Edits to a minibinder against a Burkholderiaceae NUDIX hydrolase

The starting design is a 76-residue minibinder that lies against a strand of a Burkholderiaceae NUDIX hydrolase and a neighbouring loop and helix. All structures and binding outcomes here are computed, not measured.

Target sequence: MRERATVLLVRRQSVLLVRERGGPWLLPGTTVEYDELTIVAAIRALHEDTGVAASAVAFLFEQVSAHHLHHVFRIAIPDDVHPRPSAGGRLHELLWVDASQLAQVSATPGTRAILHRAMGGVHESSRSSWNHDAAGPGAAAGIGRRWR

Starting binder: MLTEKEIKEFQEKIEKEFRKYKKSFGVDGETLERIFKNIEIGKVRINEDTGEIKAKDPEDLPSFLARLNELYKELR

Predicted structure:
Amino acid sequence: MRERATVLLVRRQSVLLVRERGGPWLLPGTTVEYDELTIVAAIRALHEDTGVAASAVAFLFEQVSAHHLHHVFRIAIPDDVHPRPSAGGRLHELLWVDASQLAQVSATPGTRAILHRAMGGVHESSRSSWNHDAAGPGAAAGIGRRWR
Amino acid sequence: MLTEKEIKEFQEKIEKEFRKYKKSFGVDGETLERIFKNIEIGKVRINEDTGEIKAKDPEDLPSFLARLNELYKELR
């Protein structure tokens, strides 16, 4: 089973998804290389995919999918930084998806499992959690806790 | 200037946070312990509750992690 460092980047109640041309949506990530720590691979994945540097990183959990063992990391970036597909990279498109809209996105099963678990596993009804908390720091902190 | 005790306590905390990776990339706790003894700590902060690693200056986080990986390669 291949090991993948998988990035959960949440900002303003939305999670960043990426895809290659014609592909399904998935969380940013990359294969962990030989002699590479998984946390380093996570930072590299974000930078290679989007050109942005993480300002904070935390390990969340491991998740098995059909083809990968995911090492899932929560990553933060500054509010004024805007990820874009890196020139010469594999990605075609980025998408910020509000939790209330996740069911409408054609994402890989592994990505869906990771997102479900990161939201605390209670439910994916995010309208009350995401939309209500977007306005305030304390509310945003509460929603951030649900994403882990 | 940090005391020897304070340095050891910080290193043990970082080691706890990275022990979760032992199964994932084949590194045992002894190897992680050696890595943390050889890394400078002072430009990053670790949240005790979440394990989040954050640098005051954003450019310091990639540098710290790159140094951590260099030590991992040398000590494994």

The binder's second strand pairs with the target's through backbone hydrogen bonding between binder I53 and target V57. Binder helix 3 runs across target L37, I39, V40 and I43, and just beyond it binder R76 forms a salt bridge with target D35. From helix 1, binder Y21 rests on target F59 and binder F25 on target L37.

Variant 1. E52S reduces predicted binding. The binder's strand glutamate lies against target A56 and A58, and with serine no reliable pose emerges. Serine may be too short to cover those alanines. The starting design remains the working design.

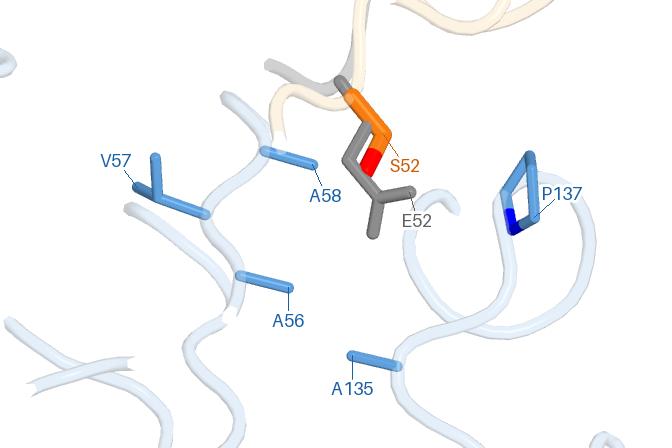
E52S near target A56, V57 and A58, with the old side chain gray, the new one orange and target residues blue. In every panel, a dashed line is a polar contact in that particular model; the description keeps to bonds found in a majority of the models.

Variant 2. The predicted effect of S24T with N69Q is an improvement. Binder residue 24, previously without steady contact, now grazes target T38, F59, E62 and H71. The longer amide at binder 69 keeps its hydrogen bonds to the backbone of target D35 and L37, while its packing moves from L37 and V40 to E36. Either edit could be responsible, and both are kept.

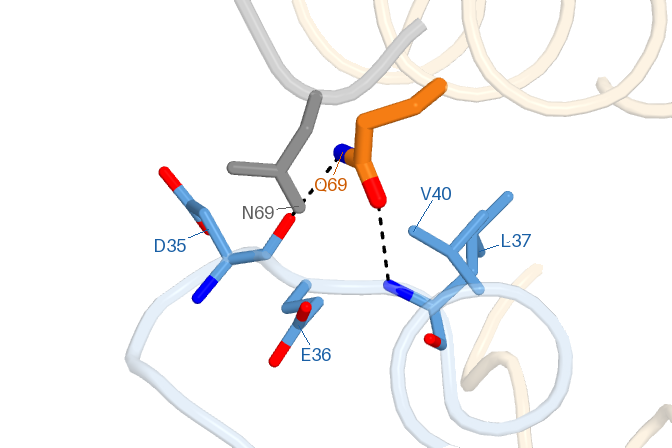
N69Q beside target D35, E36, L37 and V40.

Variant 3. Together, I39V, D49K and K54Y outperform the working design in the prediction. Binder loop positions 39 and 49 make no steady contact before or after, and the tyrosine sits on target A56 as the lysine did. The pose shifts, however: binder T24, F25 and G26 gain backbone hydrogen bonds to target T38 and I39, while binder L68 leaves target L37. That new anchoring plausibly explains the gain. All three edits carry forward.

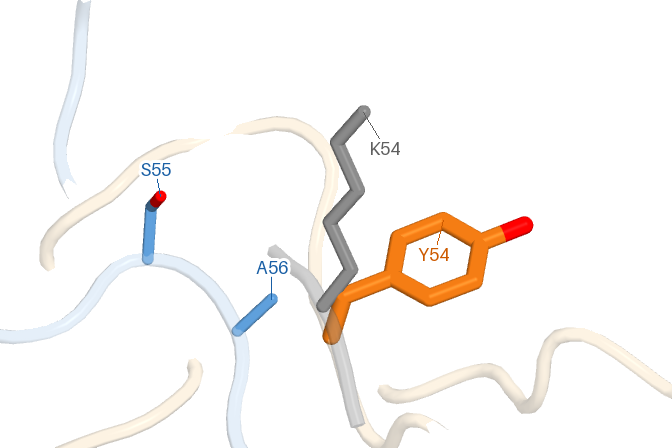
K54Y near target S55 and A56, with the old binder overlaid on the new pose.

Variant 4. E40Y, I41V and E52P render the binder far less potent in the model, with no dependable pose. Binder loop residues 40 and 41 had no steady contacts to lose. Proline lacks a backbone NH and could distort the pairing strand, though its effect is not isolated.

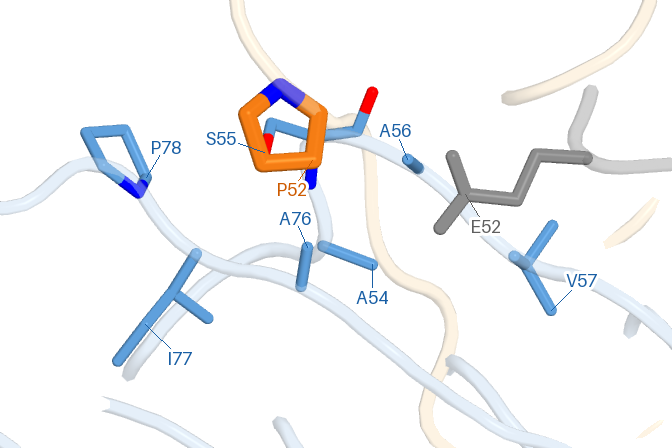
E52P near target S55, A56 and V57, with the variant overlaid on the earlier pose.

Variant 5. With K23A and E40I, predicted binding deteriorates sharply. Binder K23 lay along target F59 and formed a salt bridge with target E62; alanine does neither. Binder position 40 still has no steady contact. The pose moves, and binder T24 and F25 lose their backbone bonds to target T38 and I39.

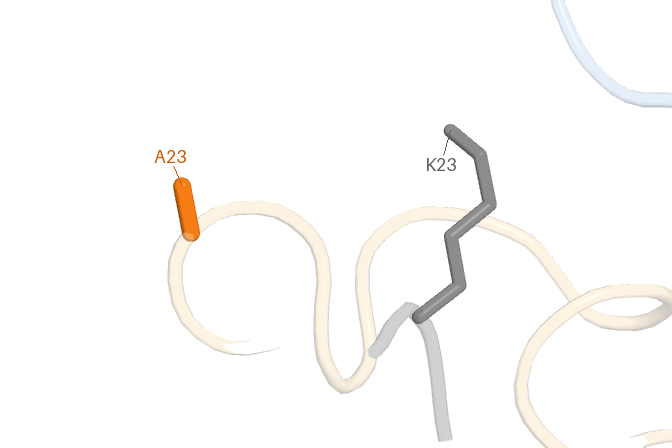
K23A, with the old binder overlaid on the new pose and no target residue close enough to draw.

Variant 6. K23W with F36L greatly reduces predicted binding. Tryptophan keeps contact with target F59 but cannot supply the charge that paired with target E62. Neither residue at binder 36 steadily touches the target. The binder shifts, its T24 and G26 losing hydrogen bonds to target T38. Both K23 replacements suggest the salt bridge matters, but each has a companion edit.

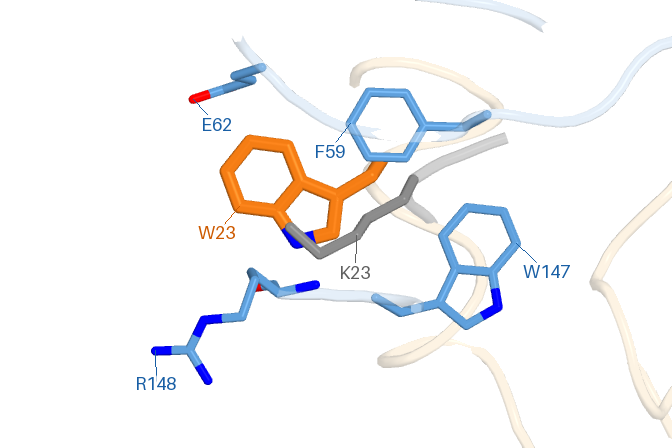
K23W near target F59, E62, W147 and R148.

Variant 7. The computed effect of F10I, Q11Y and Y72N is a large reduction. The binder's Y72 ring spanned target D35, E36 and L37, whereas the smaller asparagine reaches only L37. Binder positions 10 and 11 stay off the interface but might affect the fold. Backbone bonds from binder residues 24 to 26 are lost as the pose shifts.

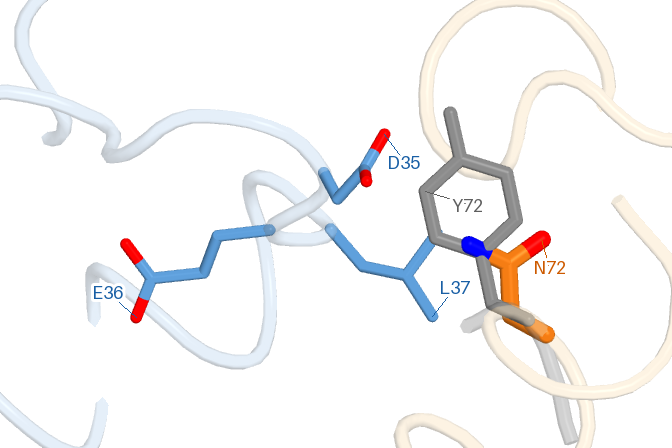
Y72N beside target D35, E36 and L37.

Variant 8. I14N with R76Y is predicted to underperform the working design badly. Tyrosine at the binder's C terminus gives up both the salt bridge and the packing with target D35. Binder 14 has no steady target contact either way, though a polar residue there may loosen the helix packing. Binder F25 and G26 also lose their bonds to target T38.

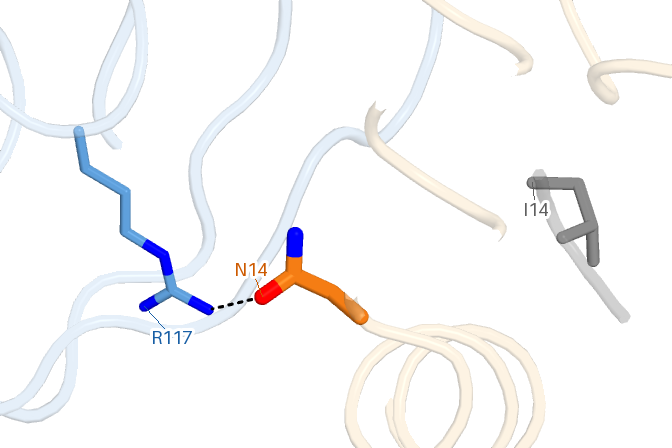
I14N near target R117, with the old binder overlaid on the new pose.

Variant 9. T24F and E52W make the binder less potent in the prediction. Binder T24 fitted against target I39 and F59 and made backbone bonds to target T38 and I39; phenylalanine only brushes the surface. Tryptophan spreads beyond target A56 and A58 to V57, R74, I75, A76 and P137. That broader contact apparently cannot offset the shifted pose and lost bonds.

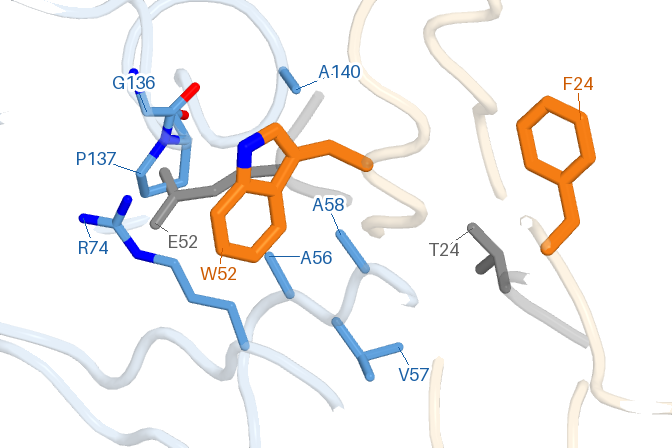
E52W and T24F, with target A56, V57, A58, R74 and P137.

Variant 10. With I53Y, predicted binding improves. Binder residue 53 keeps its backbone pairing with target V57, and the pose shifts. The larger ring may help seat the binder, but no new steady contact from it explains the gain. Y53 joins the working design.

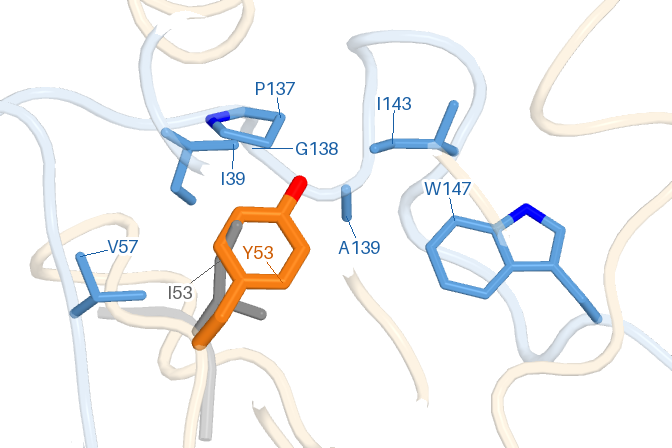
I53Y among target I39, V57, P137, I143 and W147.

Variant 11. E17Y with Y54I strongly reduces modelled binding. Binder E17 lightly touched target G136 and G138, and tyrosine loses even that. At binder 54, packing on target A56 dwindles to a graze of S55 and A56. In the altered pose, binder Y53 reaches target I39, but binder T24 loses its backbone bond there and binder Y21 leaves target I143.

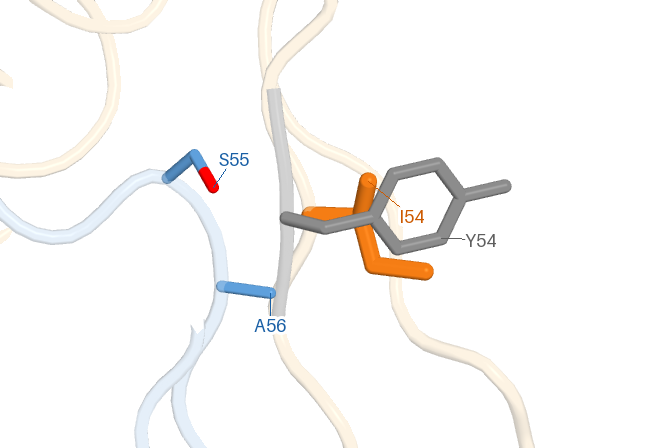
Y54I beside target S55 and A56.

Variant 12. The predicted effect of E40W is a large reduction, and no reliable pose remains. Binder E40 has no steady target contact, so contacts do not explain this. Tyrosine, isoleucine and tryptophan here all appear in much weaker variants, suggesting that this loop position tolerates hydrophobic side chains poorly.

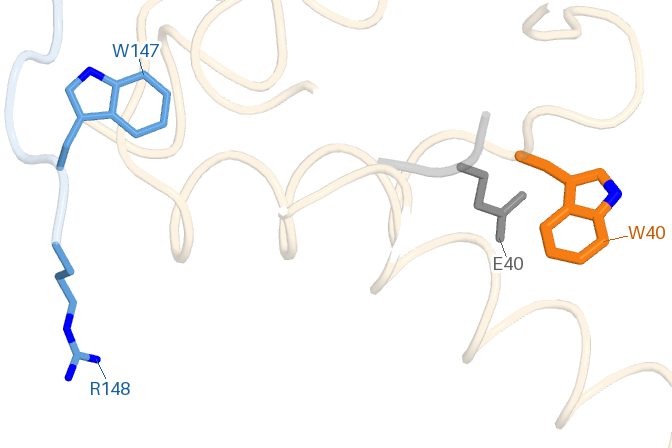
E40W near target W147 and R148.

Variant 13. F36L, E52R and L68E fall far below the working design in the prediction, again without a dependable pose. Binder F36 had come to rest on target I143, E52 covered target A56 and A58, and L68 just reached target L37. Shrinking the first, reversing the second's charge or charging the third could each be costly.

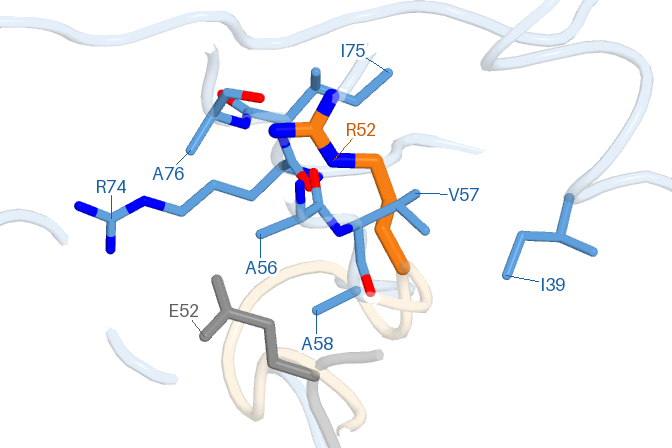
E52R near target A56, A58 and R74, with the variant overlaid on the earlier pose.

Variant 14. I41M, Y53I and L65V render the binder much less potent in the model. Binder 41 stays clear of the target, and binder 53 still pairs with target V57, although reverting it undoes an earlier gain. The shorter valine at 65 keeps target I43 but exchanges I39 for V40. The pose shifts, breaking the bond between binder T24 and target I39.

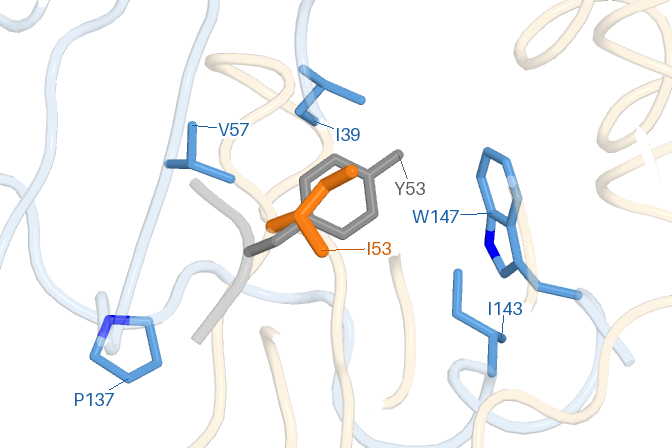
Y53I among target I39, V57, P137, I143 and W147.

Variant 15. With K5E and Y54I, computed binding deteriorates. Binder 5 is off the interface, and isoleucine still sits on target A56; binder Y72 loses contact with target E36. These small changes explain little, though both variants carrying Y54I hint that a flat ring suits this position better.

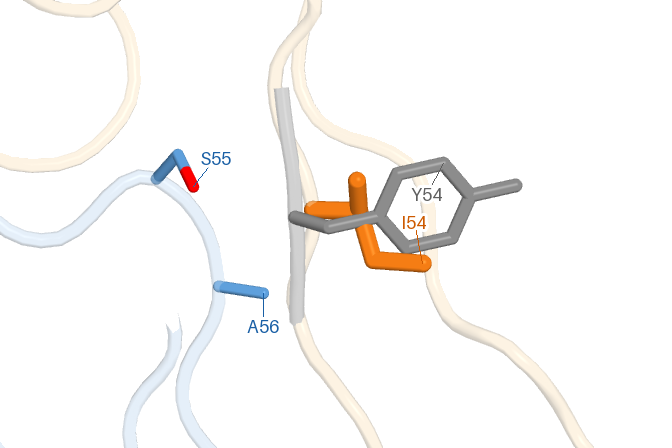
Y54I next to target S55 and A56.

Variant 16. E6L with N38R leaves predicted binding about the same. Neither binder helix position has steady target contact, before or after. The pose shifts, separating binder Y21 from target I143 and breaking a bond between binder K23 and target T38, at no evident net cost. The edits are not kept.

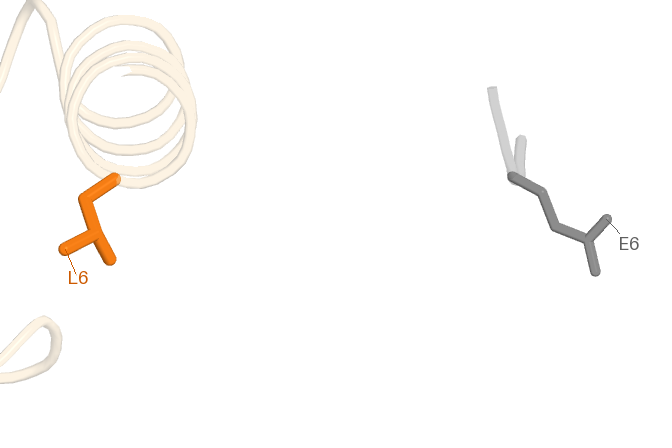
E6L, with the old binder overlaid on the new pose and no target residue close enough to draw.

Variant 17. The modelled effect of K20W is a reduction. Binder K20 hydrogen-bonded to the backbone of target D133 and touched A135. Tryptophan covers target F59 and A134 through P137, but that bond goes, as does the salt bridge between binder K23 and target E62. The added surface seems a poor exchange for those polar interactions.

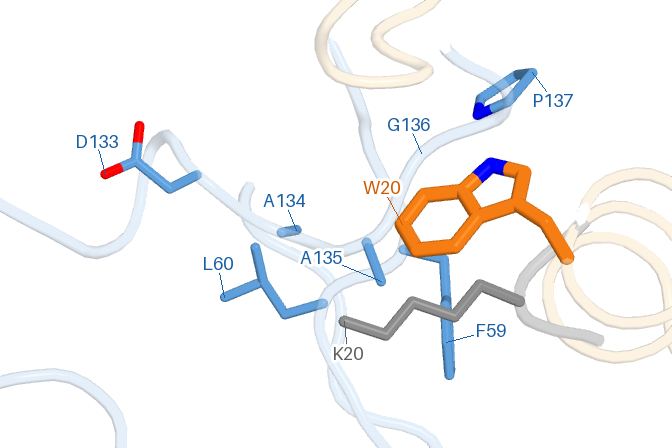
K20W near target F59 and D133 through P137.

Variant 18. Y21A with L68A outperforms the working design in the prediction. Binder Y21 lay on target P137 and I143; alanine meets target W147 instead. Binder 68 still only grazes target L37. Binder K20 gains packing and a backbone hydrogen bond with target F59, and binder I35 reaches target L37, while binder K23, T24 and G26 lose bonds to target T38. Less bulk may allow a closer fit, though the edits cannot be separated. Both are kept.

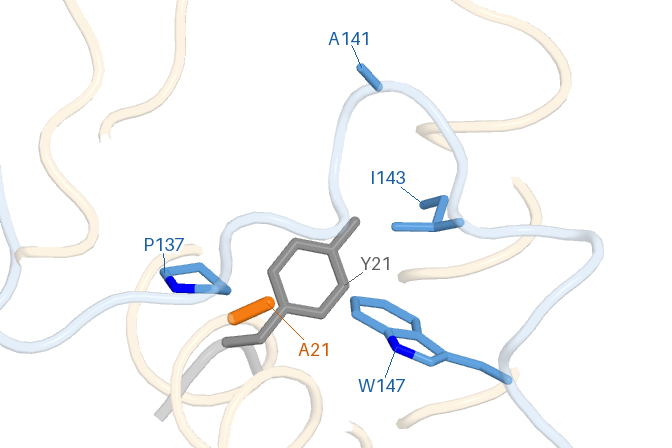
Y21A near target P137, A141, I143 and W147.

Variant 18 is the best overall, with a confidently modelled interface and far better predicted binding than the start. It carries Y21A, S24T, I39V, D49K, I53Y, K54Y, L68A and N69Q.

Final binder: MLTEKEIKEFQEKIEKEFRKAKKTFGVDGETLERIFKNVEIGKVRINEKTGEYYAKDPEDLPSFLARAQELYKELR

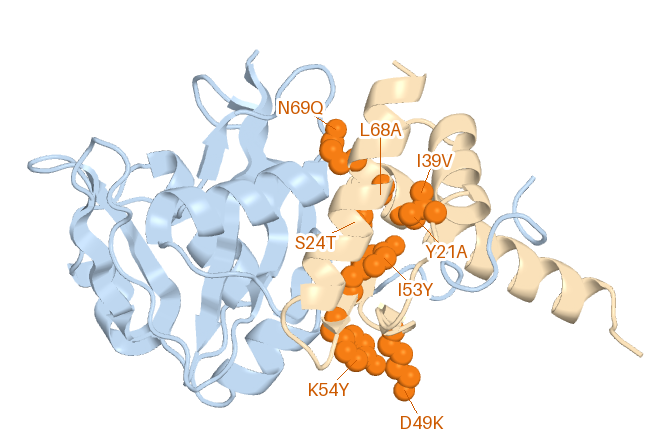
The final complex, with the target pale blue, the binder pale orange and side chains that differ from the start as orange spheres.

For this target, the predictions favor backbone pairing at two sites: binder Y53 and A55 with target V57 and S55, and binder T24 and F25 with target I39 and T38. Tyrosine is preferred at binder 53 and, less certainly, at 54, with glutamate at 52 and a compact threonine at 24.

Around that frame, the models favor hydrophobic cover from binder F25, I35, L61 and L65 over target L37, I39, I43 and V57. Binder I14, F18, A21 and L32 gather around target W147, and binder F36 meets target I143. Lysines at binder 20 and 23 lie along target F59, their tips free for polar interactions, notably K23 with target E62. The target's D35 to L37 loop suits an amide at binder 69 and an aromatic ring at 72.

The predictions argue against hydrophobic replacements for binder E40, serine at 52 and tryptophan at 20, and more tentatively against removing the charge at 23 or 76 or adding bulk at 24. Large side chains that touch more of the target can still lower predicted binding, whereas alanines at binder 21 and 68 together raise it.